Target, a DUF3247 domain-containing protein from Xanthomonadaceae: MAQFAERVVTDQAEIERLKAMILVLDEEARVEVELDDGQVLAGAVAIKPTLQVFIDPQGNEGTNGVLRLDDALEPEKPHFIPLASIVRVRRLEPDQPTILRRED

Starting nanobody, numbered sequentially along its chain: QVQLVESGGGLVQAGGSLRLSCAASGSSSRILLMGWYRQAPGKQREVVATSLLDYFTNYADSVKGRFTISRDNDKNTVDLQMNNLKPEDTADYYCRALALDSDGILYEYWGQGTQVTVSS

Predicted complex (target, then binder):
């Protein structure tokens, strides 16, 4: 089953940025994200996003994903944000992402 | 914040080898990705090899089997061993890092580049 997005990513350097961003987006982490239109949203990551194959309006295949963010001010209003639209991500709590924690 | 210092470029004959090194220094940032990119005259920058944490290594098809990326997370260095070099490998090589700073922000950093010239 094909998924559709307004745009898809085929540039490997950008795909790797998306992968690194996903490692920061732990489930339940409180984050702030800035979108490519200048919008800034803050909230809790509902589920850790994944990269998937999408098709754009021109029929090109590429990479994207969807972040579900429960709004910090109105938690019952989730945001569904294309990963490729996120230009900056910040963790709001003083914790480290799970993948970077020193644990055995 | 994070500074990337590159070394190891130069002139080499086809079939030869070079080792590029990149050291990341600066604040308490945690580095998620380190890697090498290249840009030949008149072409767009392309991925050569990247290492995401200790998990994933990625290579461009054109360098598989000839180039090896290695990363030392204790020293925050990434090296690129380039064997069996070809004139087509001639380019400016750039180190890149994606790092999470102490304020929780994920940033992208690039080195200044080092020239590799492969003569036939």
């Amino acid at each position: 089953m094909a998924q559709f997005a307004e745009r898809v990513v085929t540039d490997q350097a950008e795909i790797e940025r998306l992968k690194a961003m996903i490692l920061v987006l732990d489930e339940e982490a409180r984050v702030e994200v800035e979108l490519d239109d200048g919008q800034v949203l803050a909230g809790a990551v509902a589920i850790k996003p994944t990269l998937q194959v999408f098709i754009d309006p021109q029929g090109n295949e590429g990479t994207n994903g969807v972040l579900r963010l429960d709004d910090a001010l109105e938690p019952e209003k989730p945001h569904f944000i294309p990963l490729a639209s996120i230009v900056r991500v910040r963790r709001l709590e003083p914790d480290q992402p799970t993948i970077l924690r020193r644990e055995d | 914040q994070v500074q990337l210092v590159e070394s190891g470029g130069g002139l080499v004959q086809a079939g030869g080898s070079l080792r590029l090194s990149c050291a990341a220094s600066g604040s308490s940032s945690r580095i998620l990705l380190m890697g090498w990119y290249r840009q030949a005259p008149g072409k767009q920058r392309e991925v050569v090899a990247t290492s995401l944490l200790d998990y994933f290594t990625n290579y461009a098809d054109s360098v598989k089997g000839r180039f090896t990326i290695s990363r030392d997370n204790d020293k925050n260095t990434v090296d690129l061993q380039m064997n069996n070099l070809k004139p087509e490998d001639t380019a400016d090589y750039y180190c890149r890092a994606l790092a999470l700073d102490s304020d929780g922000i994920l940033y992208e950093y690039w080195g200044q580049g080092t020239q590799v010239t492969v003569s036939s």

The site comprised a target helix running from Gln12 to Val24, a strand from Arg88 to Arg91, and part of the tail beyond. The nanobody met the helix with framework residues and all three CDR loops, while CDR3 also hydrogen-bonded to the strand. All structures and binding outcomes here were computed, and none was measured in an assay.

The first mutant, Leu100Val/Ile105Val, shortened two CDR3 side chains. Binder Leu100 had rested on target Val24 and Pro97, and Ile105 on target Arg88 and Arg90. Predicted binding was far looser than for the parent sequence. No reliable pose emerged, and this mutant could not separate the two replacements.

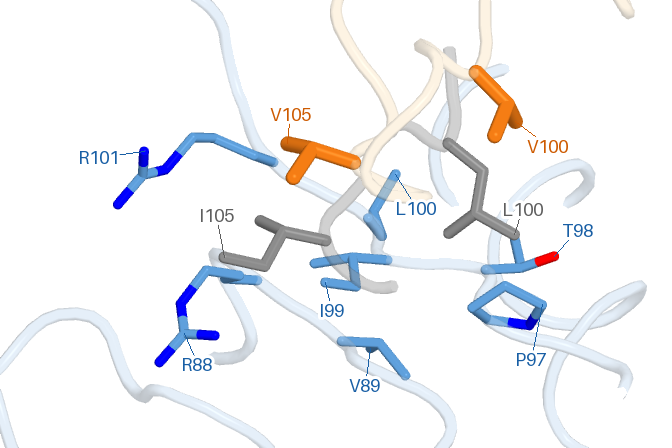
Leu100Val/Ile105Val near target Arg88, Val89 and Pro97, with old side chains gray, new ones orange and target residues blue. In every panel, a dashed line is a polar contact in that particular model; the text goes by what most predictions agree on, which may be fewer bonds.

Asp103Tyr/Gly104Glu altered the same loop. Asp103 had grazed target Arg90 and Arg91, while Gly104 had formed a main-chain hydrogen bond with the latter. The mutant was a heavy loser in predicted binding, and its placement was uncertain. Glycine may have permitted a backbone shape unfavorable to glutamate, though either replacement could have contributed.

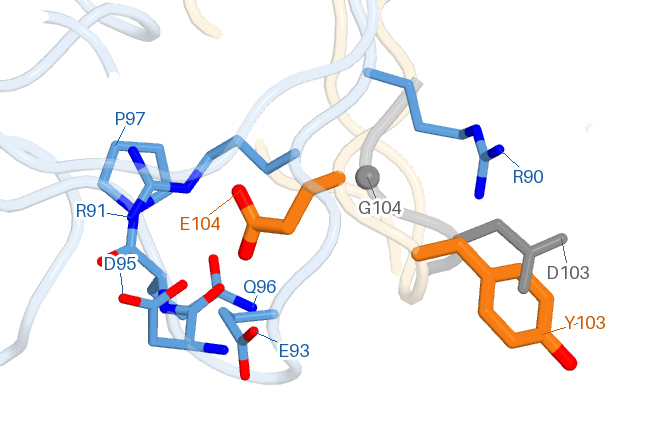
Asp103Tyr/Gly104Glu laid onto the earlier pose, near target Arg90, Arg91 and Glu93.

Leu106Val changed a CDR3 residue that lay against target Ala20, Met21 and Val89 and hydrogen-bonded to the Val89 backbone. All told, the mutant was expected to bind much more weakly. It could not be positioned with confidence; valine was probably too short to bridge helix and strand.

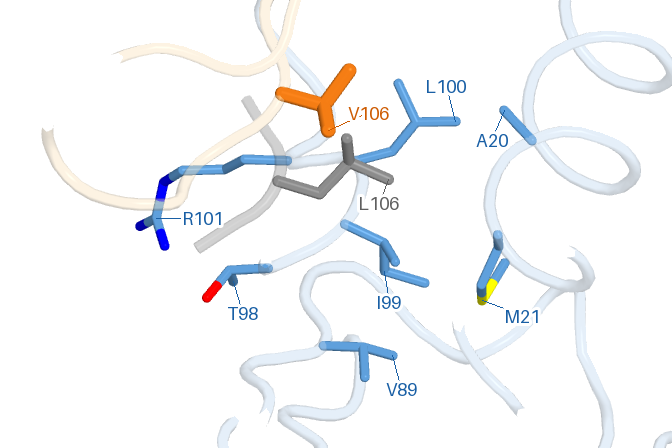
Leu106Val near target Ala20, Met21 and Val89.

Asp103Asn removed the charge from the residue that brushed target Arg90 and Arg91. The computed effect on binding was unfavorable, and the pose became uncertain. Since asparagine is nearly the same size as aspartate, lost attraction to the arginines was a plausible cause.

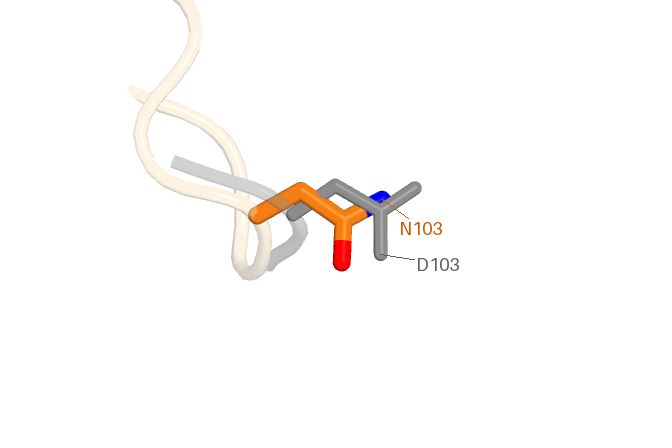
Asp103Asn, with no target residue near enough to draw.

Leu98Ile moved the branch point of a CDR3 side chain seated on target Arg17 and Ala20. Predicted binding improved greatly, and this mutant became the parent sequence. Isoleucine kept both partners. Elsewhere, binder Asp103 gained a backbone hydrogen bond to target Arg90, and Leu106 stopped packing against target Val89. Branching nearer the backbone may have steadied the extended loop.

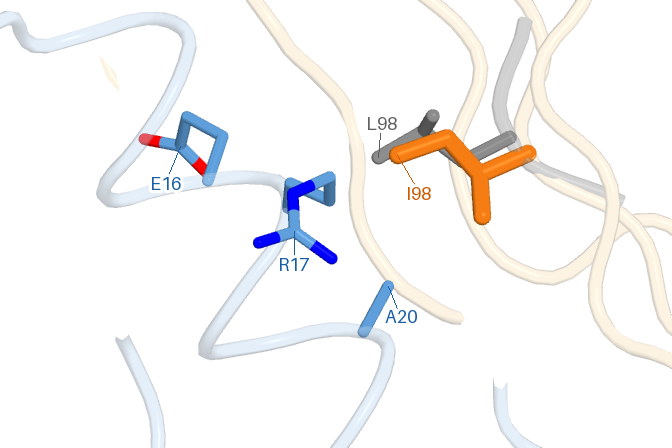
Leu98Ile beside target Glu16, Arg17 and Ala20.

Leu52Val trimmed a CDR2 residue that now leaned on target Leu23. The model suggested far looser binding than for the parent sequence and gave no dependable pose. Valine perhaps fell short of the helix surface.

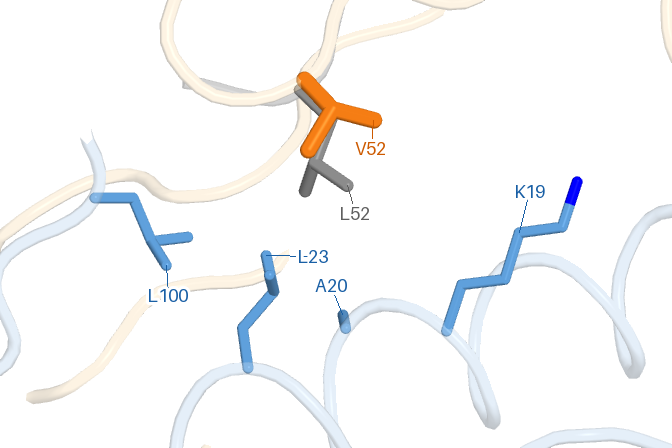
Leu52Val near target Lys19, Ala20 and Leu23.

Leu52Phe put an aromatic ring in place of the same leucine against target Leu23. It lost by a wide margin in predicted binding, without a settled pose. Hydrophobicity alone seemed insufficient, and the flat ring may have fitted poorly.

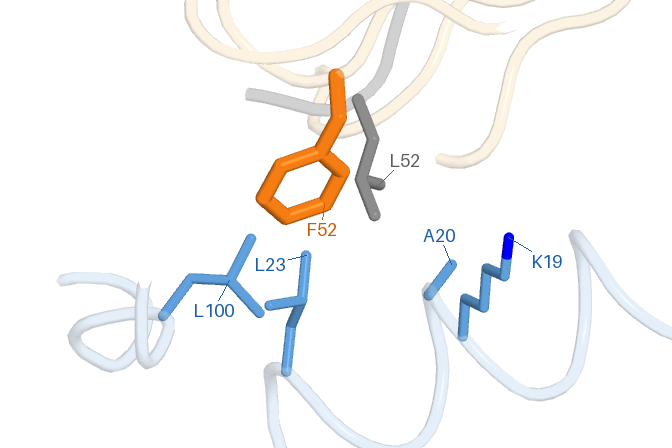
Leu52Phe laid onto the earlier pose, near target Lys19, Ala20 and Leu23.

Leu52Tyr offered target Leu23 a hydroxyl-bearing ring instead of leucine. Overall, the mutant was modelled as binding much more weakly, again with uncertain placement. The results for both smaller and larger residues suggested a need for leucine's particular shape.

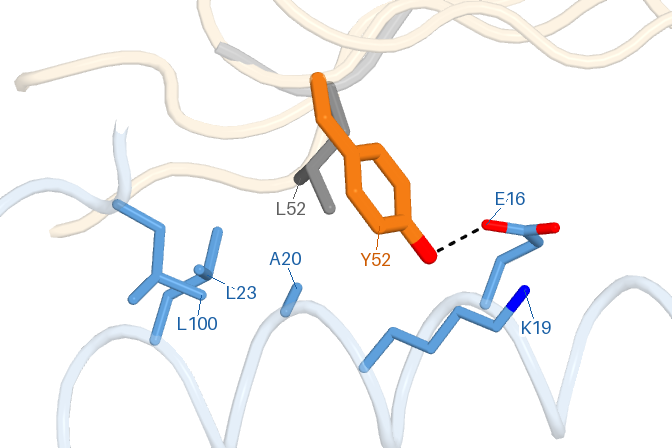
Leu52Tyr near target Glu16, Lys19, Ala20 and Leu23.

Leu33Tyr enlarged a CDR1 residue lying against target Glu16. The predicted effect was unfavorable. Tyrosine still touched that glutamate, but binder Ile98 lost contact with target Arg17, so the ring may have disturbed neighboring packing.

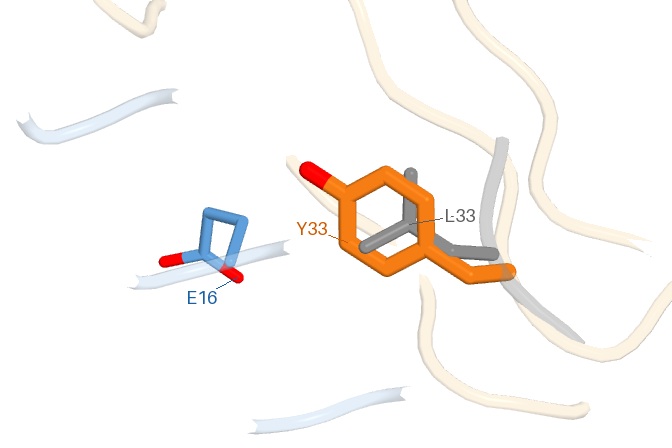
Leu33Tyr beside target Glu16.

Arg96Lys changed a CDR3 residue that both packed against target Ala13 and hydrogen-bonded to its backbone. Computed binding worsened. Lysine only skimmed the alanine and lost the bond, although binder Leu100 gained contact with target Arg91. Positive charge apparently could not substitute for the reach and hydrogen-bonding geometry of the guanidinium group.

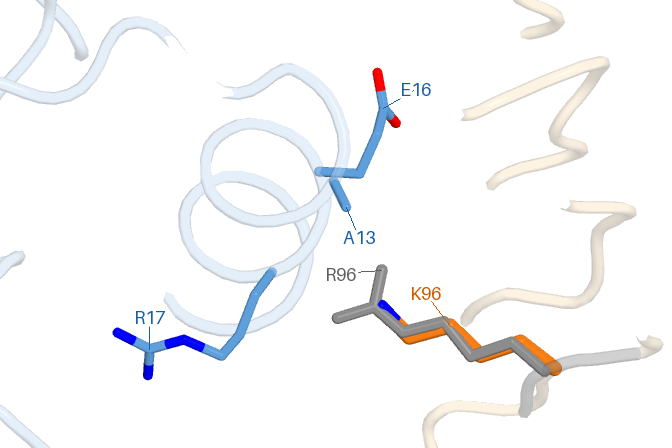
Arg96Lys near target Ala13, Glu16 and Arg17.

Ile98Thr placed a smaller, polar residue where isoleucine had covered target Arg17 and Ala20. Binding was predicted to be far looser than for the parent sequence, and no convincing pose was found. Threonine shares isoleucine's β-branching, so nonpolar bulk seemed necessary too.

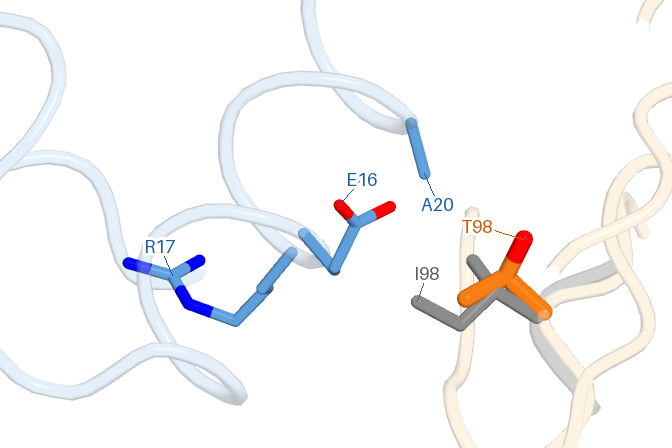
Ile98Thr near target Glu16, Arg17 and Ala20.

Ile105Val, now on its own, shortened the side chain lying against target Arg88 and Arg90. It was a winner in predicted binding and joined Ile98 in the parent sequence. Valine retained both contacts while binder Asp103 lost its bond to target Arg90, so the contacts did not explain the gain. The result cast suspicion on Leu100Val in the first mutant, although that background had lacked Ile98.

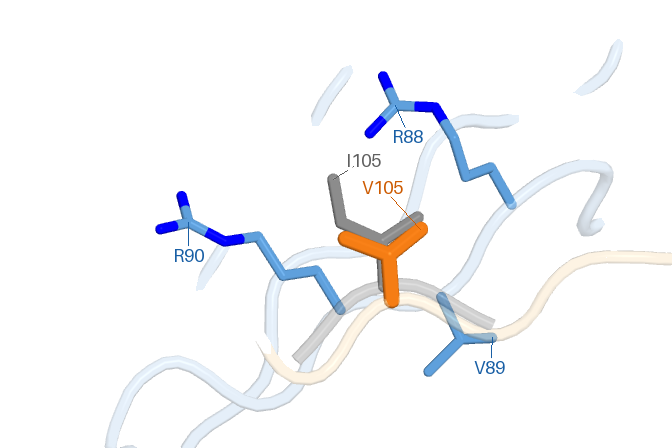
Ile105Val beside target Arg88, Val89 and Arg90.

Asp103Tyr, also alone, replaced the aspartate at the fringe of target Arg90 and Arg91. On balance, the mutant was expected to bind more weakly. Tyrosine made only glancing contact with those arginines, and binder Leu106 lost the packing it had by then acquired on target Val24. As with asparagine, the missing negative charge may have mattered.

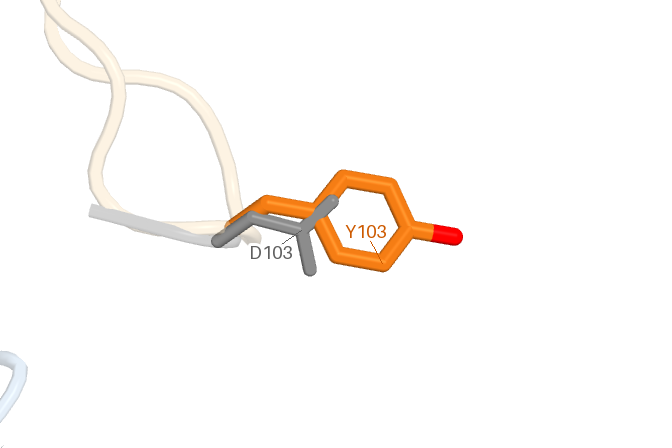
Asp103Tyr, with no target residue within drawing range.

Phe56Gly/Glu108Asp changed a CDR2 and a CDR3 residue, neither in steady contact with the target. The computed effect on binding was favorable, and both replacements entered the parent sequence. Gly56 made no lasting contact, while Asp108 lightly touched target Arg17. Binder Leu32 and Asp54 gained packing on target Leu23 as Leu53 lost it, and Leu52 reached target Lys19. Glycine may have let CDR2 resettle, or aspartate may have favored the arginine, but neither replacement was tested alone.

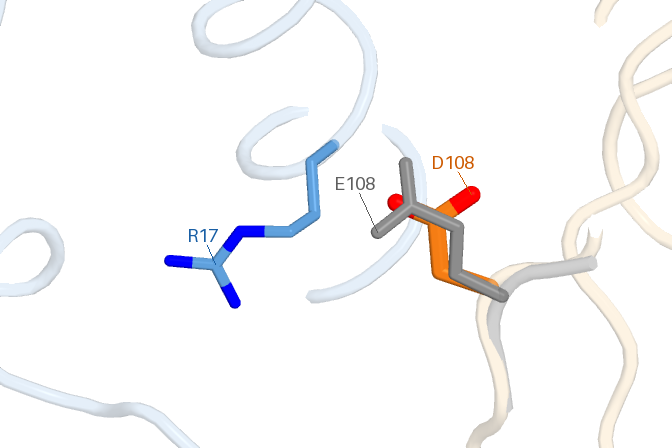
Glu108Asp beside target Arg17.

Leu106Asp introduced a charge where leucine sat on target Met21 and Val24 and bonded to the Val89 backbone. Predicted binding worsened sharply. Aspartate kept the main-chain bond and added another hydrogen bond to that backbone, but lost the nonpolar packing. Binder Leu32 and Asp54 left target Leu23, and the bond from Asp103 to target Arg90, which had returned in the parent sequence, disappeared. Extra hydrogen bonding apparently could not repay the loss of a long hydrophobic side chain.

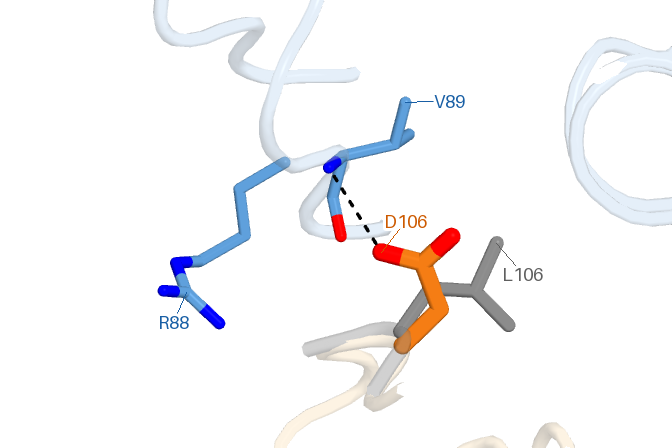
Leu106Asp near target Arg88 and Val89, with the old binder laid onto the new pose.

Thr57Ile changed a CDR2 residue with no persistent target contact. Modelled binding was about on par with the parent sequence, which was retained. Isoleucine found no steady partner either, which probably explained the tolerance, although binder Thr50 lost its packing on target Glu16.

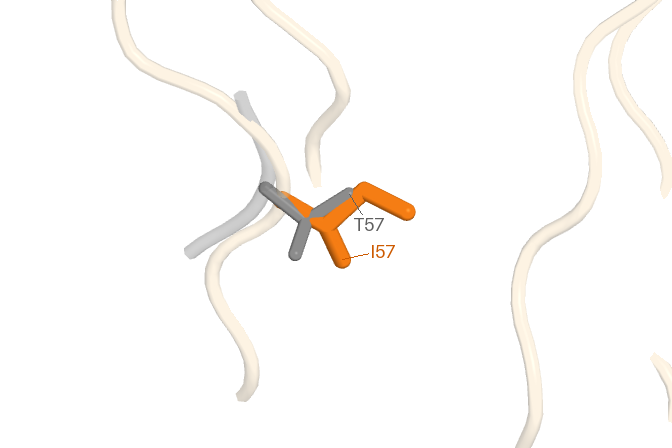
Thr57Ile, with no target residue close enough to show.

Leu52Arg/Leu106Arg put charges in place of two leucines, the first touching target Lys19, Ala20 and Leu23, the second target Met21, Val24 and the Val89 backbone. The mutant was a heavy loser in predicted binding. The nanobody adopted a different pose, with neither arginine in steady contact. Nonpolar patches flanked by basic residues probably suited arginine poorly, though blame could not be divided between the replacements.

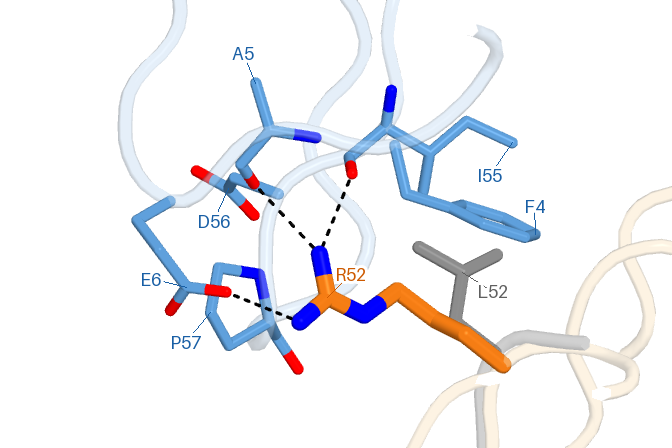
Leu52Arg near target Phe4, Glu6 and Asp56, with the old binder laid onto the new pose.

The best design overall carried Phe56Gly/Leu98Ile/Ile105Val/Glu108Asp. It had a confidently modelled interface and was predicted to bind far better than the starting nanobody.

Final sequence: QVQLVESGGGLVQAGGSLRLSCAASGSSSRILLMGWYRQAPGKQREVVATSLLDYGTNYADSVKGRFTISRDNDKNTVDLQMNNLKPEDTADYYCRAIALDSDGVLYDYWGQGTQVTVSS

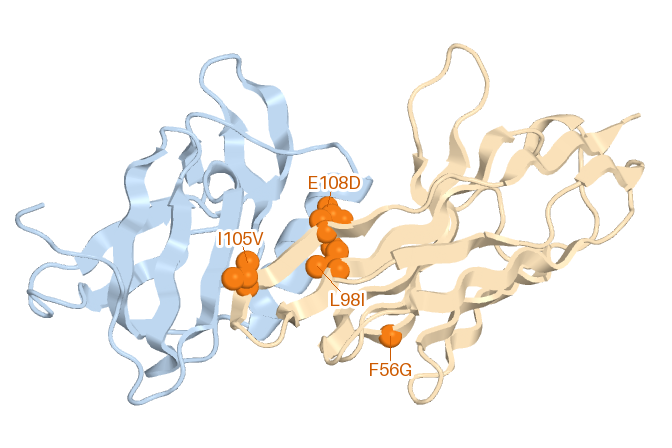
The final complex, with the target pale blue, the binder pale orange and side chains differing from the start as orange spheres.

The predictions favored a binder that covered the target helix with closely fitted aliphatic side chains: Leu52 on Lys19, Ala20 and Leu23, Ile98 on Arg17 and Ala20, Leu106 on Met21 and Val24, and Leu33 on Glu16. Binder Leu100, also on target Val24, seemed worth keeping. Arginine was preferred at binder position 96, where it bonded to the target Ala13 backbone. Along the target strand, the favored design paired the backbones of binder Gly104 and Leu106 with Arg91 and Val89, set Val105 against Arg88 and Arg90, and kept acidic Asp103 nearby. Gly56 and Asp108 were supported only as a pair, while position 57 tolerated isoleucine. The predictions argued against rings at binder positions 33 and 52, shortening at 52 or 106, polar or charged residues at the hydrophobic anchors, and removing the charge at 103.